Scientist: The target is inosine-5'-monophosphate dehydrogenase from Clostridia, possibly just one domain of it.

Target sequence: MILARDIMTTDVVVVHPDDRVGDVVQLFVQEGVTSAVVIDKEGKIKGIITDGDIMAAVRQRRPVFVDLFNSLFVLEDNNDLTTKVQFLTPRPVKDIMTRRVIAVGEDASIAEIAGLMTDHKIKQVPVVREGQLIGLVRRHDIVQAVARNAT

Starting binder: GVEEIIKEIKKLFKELEKKMDKLEEKVENNEDYREEEEEVKKTFIKIYKELIKLYKALKKDPELAKKYGKQFILMLAYYIAMIKYFIELLQ

Folding the sequences together gives this model.
Amino acid sequence: MILARDIMTTDVVVVHPDDRVGDVVQLFVQEGVTSAVVIDKEGKIKGIITDGDIMAAVRQRRPVFVDLFNSLFVLEDNNDLTTKVQFLTPRPVKDIMTRRVIAVGEDASIAEIAGLMTDHKIKQVPVVREGQLIGLVRRHDIVQAVARNAT
Amino acid sequence: GVEEIIKEIKKLFKELEKKMDKLEEKVENNEDYREEEEEVKKTFIKIYKELIKLYKALKKDPELAKKYGKQFILMLAYYIAMIKYFIELLQ
């Protein structure tokens, strides 16, 4: 039986509720990640901040794919996007993070985790032990584990 | 250097604009646009890689960082995050 602890990444990018959104965006670029788990000073999970949360905060539900590309052709300051970024950058992470976090223990099976991902439409599941964040299972981790064991 | 990276980014955005125009035309005409969509995705990936190069160059060199300023570097990080998000939507 393949368990969360067998496939999870332990090098989890974490941030805190009062961190600045702009610093988190730069952290995403620096670490090459698209999400960070939000923890308090005691290590308890308070939320997850994702690139989707950032996109929603910047674009306010417009069709982003085409509009964003039109904005990107103007590397000079574009009023709308630049203004939204300036407003968002100093805001605390807790203002835009996803607060409802579905987490599992280290002994959760990959079948249980995959079910949670499907049922809750989420792509990543934090792993906890005794109330502490110890890892993260992504959809990619499950796919790789299944592929390895199918052969 | 940095100036070469910026020149390449500008070139790639110009290419993206042409490919987006072709894609939009086919979508509006109810034509098969799978090839055009794949070309747009490839161009996004190239732009993403060049933006990362630019970001890393500015973060590594304090004099260049000072020349362009903190706001430019911050906007660059947001653009990188946005493009990565859209590349993943196309997959």

Every structure and outcome here is computed, with no lab measurement behind it.

Say whether the binder swaps L74Q and K84H raise predicted binding.

Colleague: They don't; it stays about flat, so the starting design stands. Q74 keeps leucine's contacts with the target's G22, Q26 and T89, adding hydrogen bonds to Q26 and the G22 backbone. H84 still meets the target's T34 but loses lysine's hydrogen bond to the G32 backbone. Gains and losses may cancel.

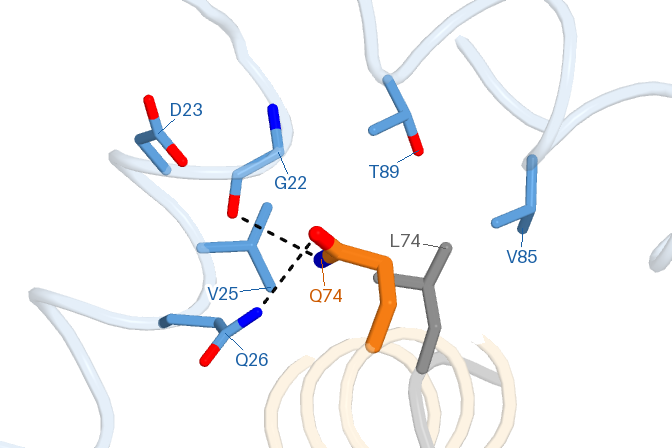
L74Q near the target's G22, Q26 and T89, with the old side chain gray, the new one orange and target residues blue. Only one of the repeated predictions is pictured each time, with dashes for its possible hydrogen bonds; some don't hold up in repeat predictions, and the text doesn't count them.

Scientist: Do E17M, Y78N and M82Y make the modelled binder stickier?

Colleague: No, far less sticky, with no reliable placement on the target. E17 has no steady contact to lose, but Y78 lies against the target's G22, V25, I54 and V85, and M82 against its M55, L68 and L81. A small polar asparagine and a rigid tyrosine may suit these greasy patches poorly.

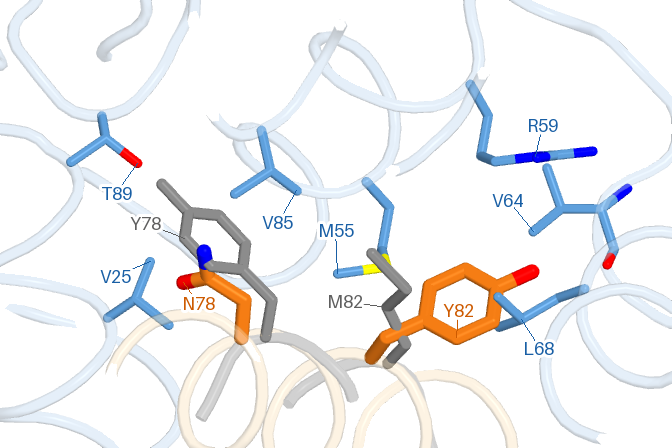
M82Y and Y78N laid onto the earlier pose, near the target's V25, M55, L68 and V85.

Scientist: Is the Y78V, Y79I variant predicted to bind better, worse or the same?

Colleague: Better, and it becomes the best design so far. V78 keeps only the target's V85, giving up tyrosine's wider reach and its hydrogen bond to T89. Position 79 shifts from the target's L72 and L81 to L68 and L72, while the binder's K10 and F13 pick up the target's F73 and L68. Isoleucine may nestle better between the leucines, though neither swap is tested alone.

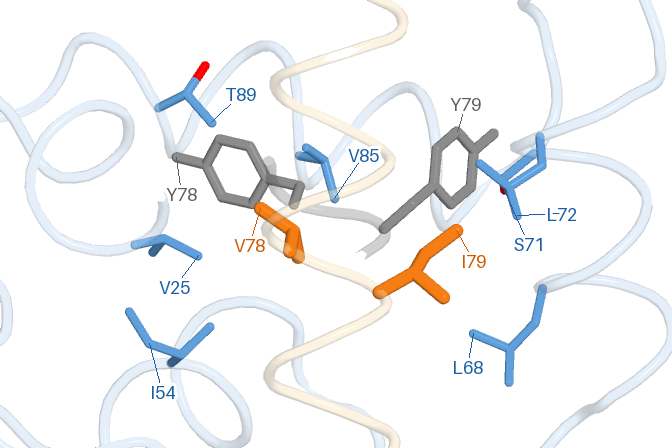
Y78V and Y79I near the target's L68, L72, V85 and T89.

Scientist: I'm curious whether V78Y, I79K and E88D leave the modelled target bound more firmly.

Colleague: No, less firmly. Y78 regains its old contacts, but K79 loses the target's L68 and only grazes L72 and L81. D88 loses glutamate's salt bridge to the target's K123 and stays near the like-charged D51. A charge among leucines is a plausible cost.

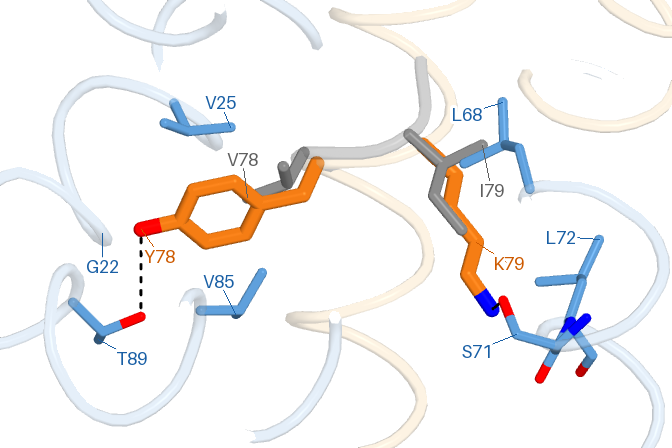
V78Y and I79K near the target's V25, L68, L72 and T89.

Scientist: Would F13Y, F44L and E88K make predicted binding worse or better?

Colleague: Worse. K88 turns the repulsion from the target's D51 into a salt bridge, though the K123 pairing goes. Meanwhile, position 13 lets go of the target's L68 and F69, and position 44 of its F65. Those hydrophobic losses probably outweigh any help from the charge.

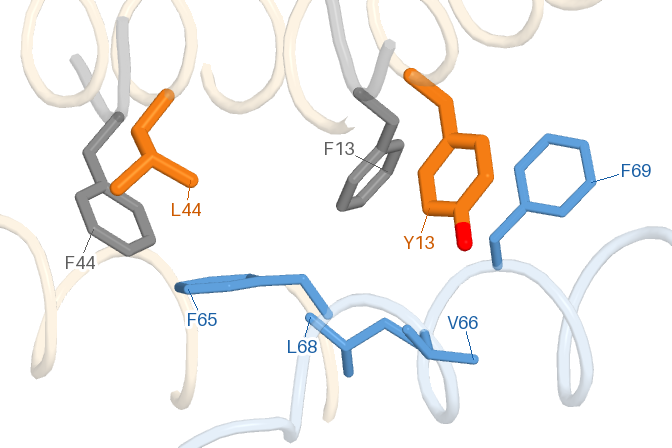
F13Y and F44L near the target's F65, L68 and F69.

Scientist: Say whether L74M, V78F and E88D raise predicted binding.

Colleague: They do, making this the best design so far. M74 keeps leucine's partners, and D88 again loses the target's K123 while staying near D51. F78 reaches beyond the target's V85 to G22, V25 and I54. Filling that hollow with a nonpolar ring is the likeliest benefit, but it isn't isolated.

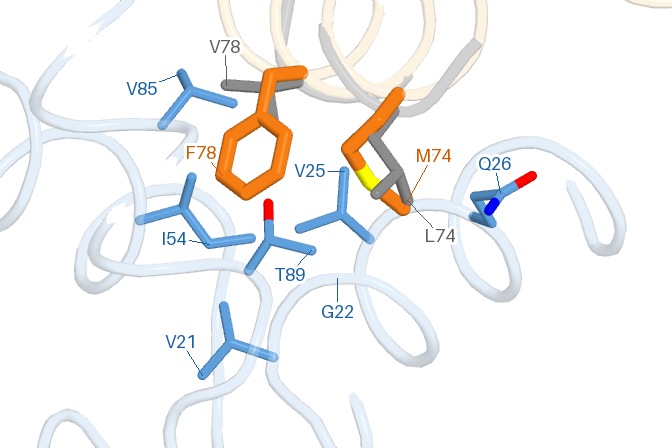
V78F and L74M near the target's G22, V25, I54 and V85.

Scientist: Do M20W and I80M make the modelled binder stickier?

Colleague: No, less sticky. W20 keeps the target's F65 and adds P63, while M80 meets the target's V29 just as isoleucine does. Nothing is obviously lost, so the contacts don't explain the drop.

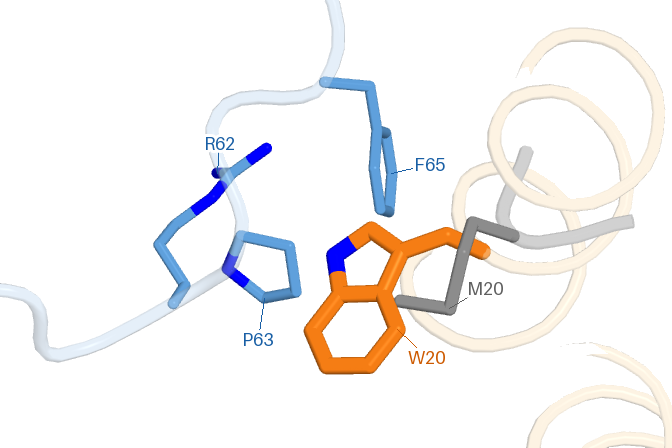
M20W near the target's P63 and F65.

Scientist: How does the I79N, F86Y variant compare with the best design so far?

Colleague: It is predicted to bind worse. N79 keeps the target's L68 and hydrogen-bonds to S71, but loses L72. Y86 keeps the target's M55 and adds a hydrogen bond to Q60. Polar groups must shed water to make such bonds, which may leave too little gain to replace isoleucine's greasy contact.

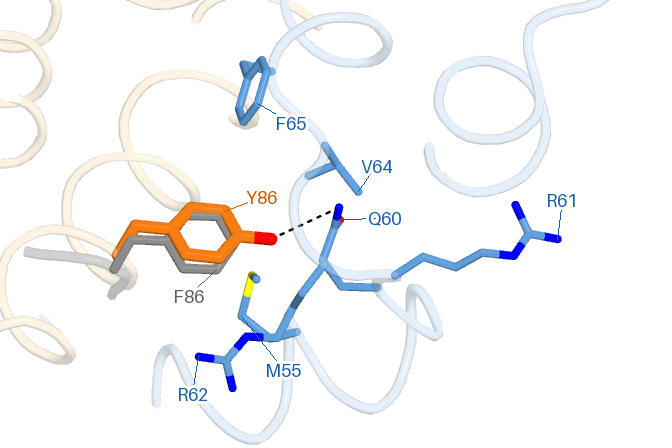
F86Y near the target's M55 and Q60.

Scientist: Is the target expected to be bound more firmly with Y55I, L76Q and Q91F?

Colleague: No, far less firmly, and the predicted arrangement becomes uncertain. The binder's Y55 hydrogen-bonds to the target's Q26 and Q30 and rests against V29; an isoleucine side chain cannot make those bonds. L76 touches the target's L72, while Q91 has no steady partner. Changing either 55 or 76 could be costly.

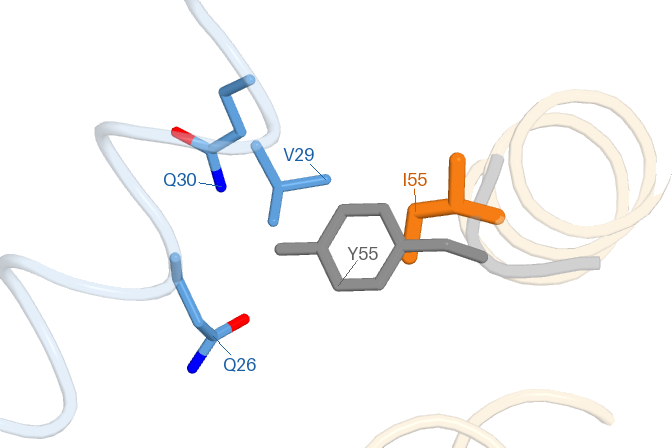
Y55I laid onto the earlier pose, near the target's Q26, V29 and Q30.

Scientist: Would F13Y with Q71N make predicted binding worse or better?

Colleague: Worse. Y13 keeps the target's F69 but loses L68, and the binder's I6 slips off the target's F73. Position 71 only brushes the target either way. Both F13Y variants lose L68, hinting that a hydroxyl is unwelcome here.

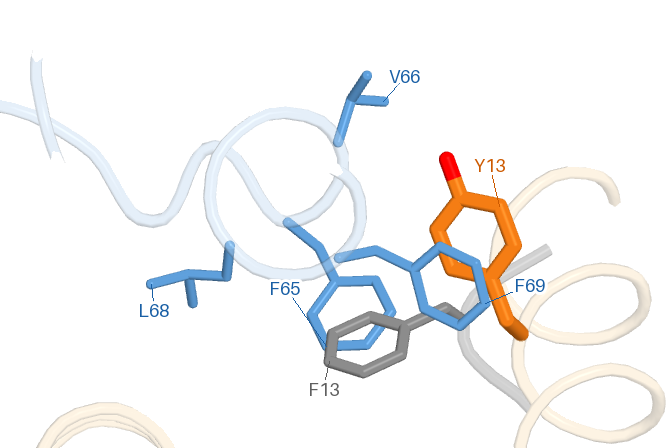
F13Y near the target's L68 and F69.

Scientist: Say whether F13W and L16E raise predicted binding.

Colleague: They don't; it is about level, and neither is kept. W13 holds the target's L68 and F69 and adds F65, which the binder's positions 16 and 20 both lose. The larger ring may compensate for them.

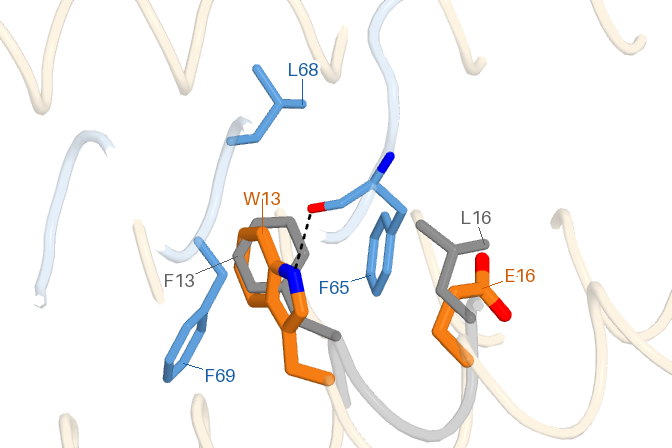
F13W and L16E near the target's F65, L68 and F69.

Scientist: Do M20V and A81V make the modelled binder stickier?

Colleague: Yes, stickier, and this is now the best design so far. V20 retains methionine's contact with the target's F65. A81 merely grazes the target's V25, whereas V81 sits against its D51 and I54, although the binder's K84 leaves the target's T34. Valine plausibly fills a gap at 81, but the swaps share the credit.

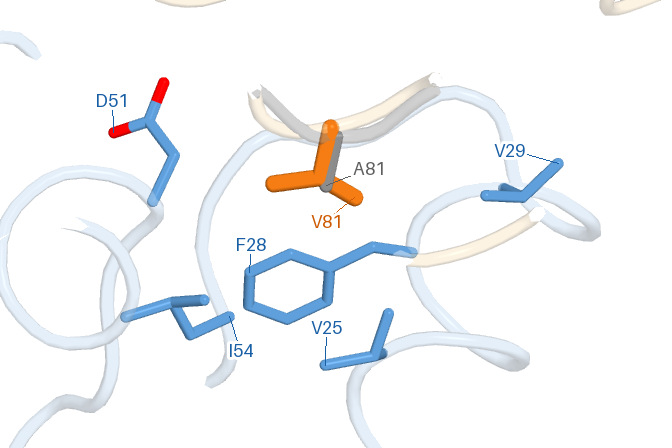
A81V near the target's V25, D51 and I54.

Scientist: Is the Y55R, Q71L variant predicted to bind better, worse or the same?

Colleague: Far worse, with no trustworthy model of the complex. Q71 only skims the target's T82 and Q86, so suspicion falls on losing the binder's Y55. Arginine can hydrogen-bond, but may not reproduce the ring's fit against the target's V29 and Q30.

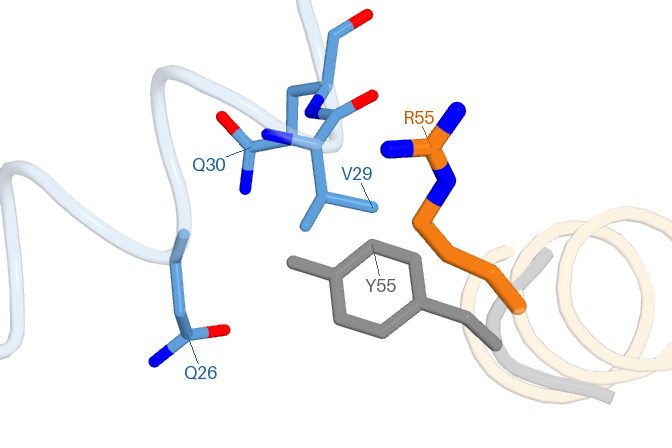
Y55R laid onto the earlier pose, near the target's Q26, V29 and Q30.

Scientist: I'm curious whether F78Y, I79F and V81S leave the modelled target bound more firmly.

Colleague: No, much less firmly, and the binder finds no convincing position. F78 lies against the target's V25, I54, V85 and L88, I79 against its L68 and L72, and V81 against its D51 and I54. Adding hydroxyls and a bulkier ring may upset this largely nonpolar fit.

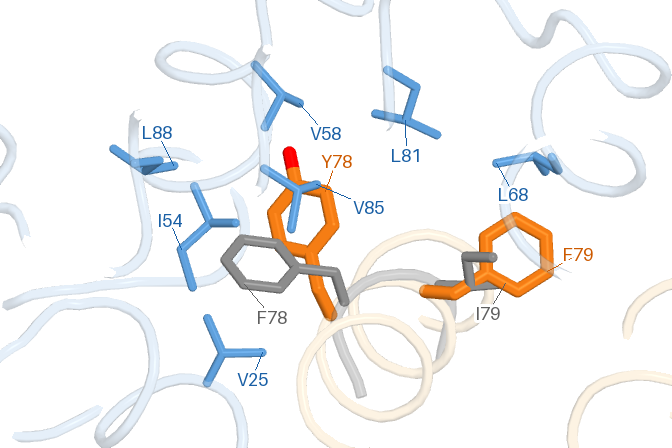
F78Y and I79F laid onto the earlier pose, near the target's V25, I54, L68 and V85.

Scientist: Would M82F and Y85A make predicted binding worse or better?

Colleague: Worse. F82 keeps the target's M55, Q60 and L81, trading L68 for V58. A85 still touches the target's D51 and M55 but loses G52. Glycine leaves room for a ring to lie close, and alanine probably can't cover that space.

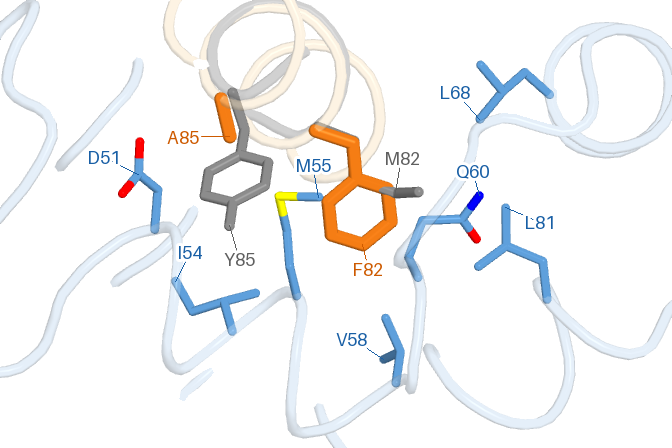
M82F and Y85A near the target's D51, M55, V58 and L68.

Scientist: Say whether Y55E and F78Y raise predicted binding.

Colleague: They don't; they lower it sharply, leaving no dependable structure for the pair. E55 removes the ring that meets the target's Q26, V29 and Q30, and Y78 brings a hydroxyl toward its V25, I54, V85 and L88. The starting design accommodates Y78, whereas every variant replacing the binder's Y55 fares very badly, so I suspect 55 more.

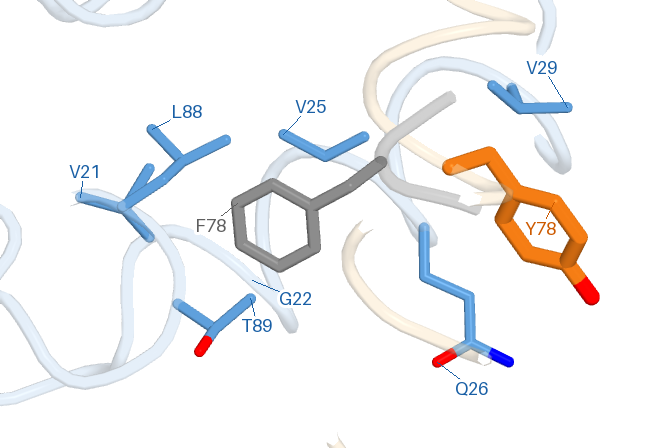
F78Y near the target's V25, L88 and T89.

Scientist: Do M74Q and I83F make the modelled binder stickier?

Colleague: No, about equally sticky, so neither is kept. Q74 stays against the target's G22 and T89 and again hydrogen-bonds to Q26 and the G22 backbone. F83 meets the target's L68, as isoleucine does. Position 74 seems to tolerate polar and nonpolar side chains alike.

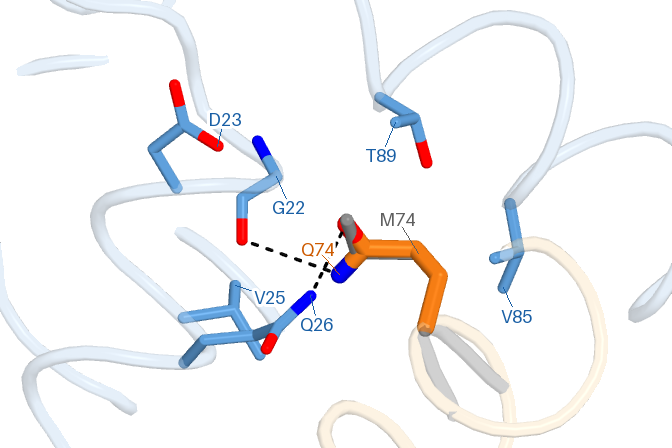
M74Q near the target's G22, Q26 and T89.

Scientist: How does the E24D, M82F variant compare with the best design so far?

Colleague: Predicted binding is about the same, and it isn't adopted. D24 loses a faint touch on the target's R62. F82 keeps the target's M55, L68 and L81, exchanging Q60 for V58 and V85. Since phenylalanine seems acceptable here, Y85A is the likelier cause of the earlier drop with M82F.

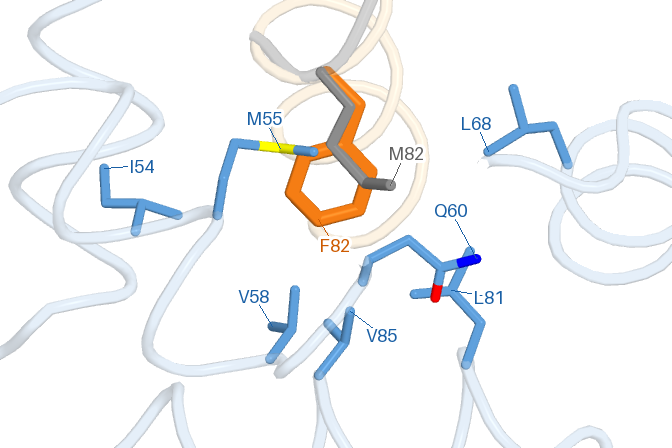
M82F near the target's M55, V58, L68, L81 and V85.

Scientist: Which design is best overall?

Colleague: The one carrying M20V, L74M, Y78F, Y79I, A81V and E88D relative to the start. It is predicted to bind far better than the starting design, with a confidently modelled interface.

Final binder: GVEEIIKEIKKLFKELEKKVDKLEEKVENNEDYREEEEEVKKTFIKIYKELIKLYKALKKDPELAKKYGKQFIMMLAFIIVMIKYFIDLLQ

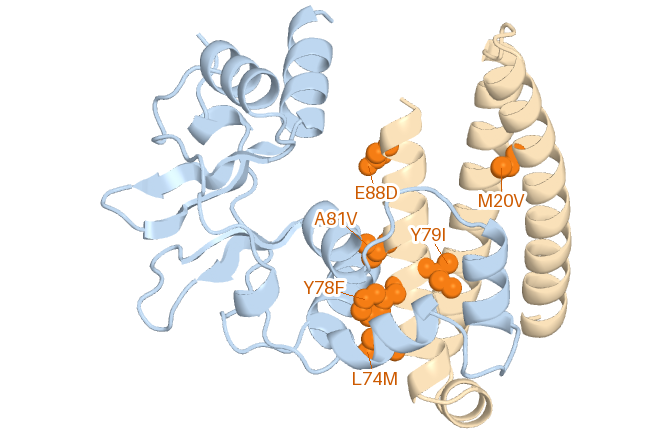
The whole final complex, with the target pale blue, the binder pale orange and side chains that differ from the start as orange spheres.

Scientist: So what does this target want from a binder?

Colleague: The predictions favor a largely hydrophobic face on the binder's fourth helix, though the swaps come in groups and each preference is an inference. That means phenylalanine at 78 against the target's V25, I54, V85 and L88, isoleucine at 79 against its L68 and L72, and valine at 81 against its D51 and I54. Methionine or phenylalanine at 82 covers the target's M55 and L81, and tyrosine at 85 covers its G52.

On one flank, they favor the binder's Y55, offering both a ring and hydrogen bonds to the target's Q26, V29 and Q30. On the other, they favor phenylalanine or perhaps tryptophan at 13, supported by nonpolar residues at 16, 20 and 44, over the target's F65, L68 and F69. Position 74 is forgiving, and the best charge at 88 is unresolved.

The predictions argue against replacing the binder's Y55, putting polar or charged side chains at 79, using tyrosine at 13 or shrinking 85. Extra hydrogen bonds or salt bridges don't appear to repay lost hydrophobic contact.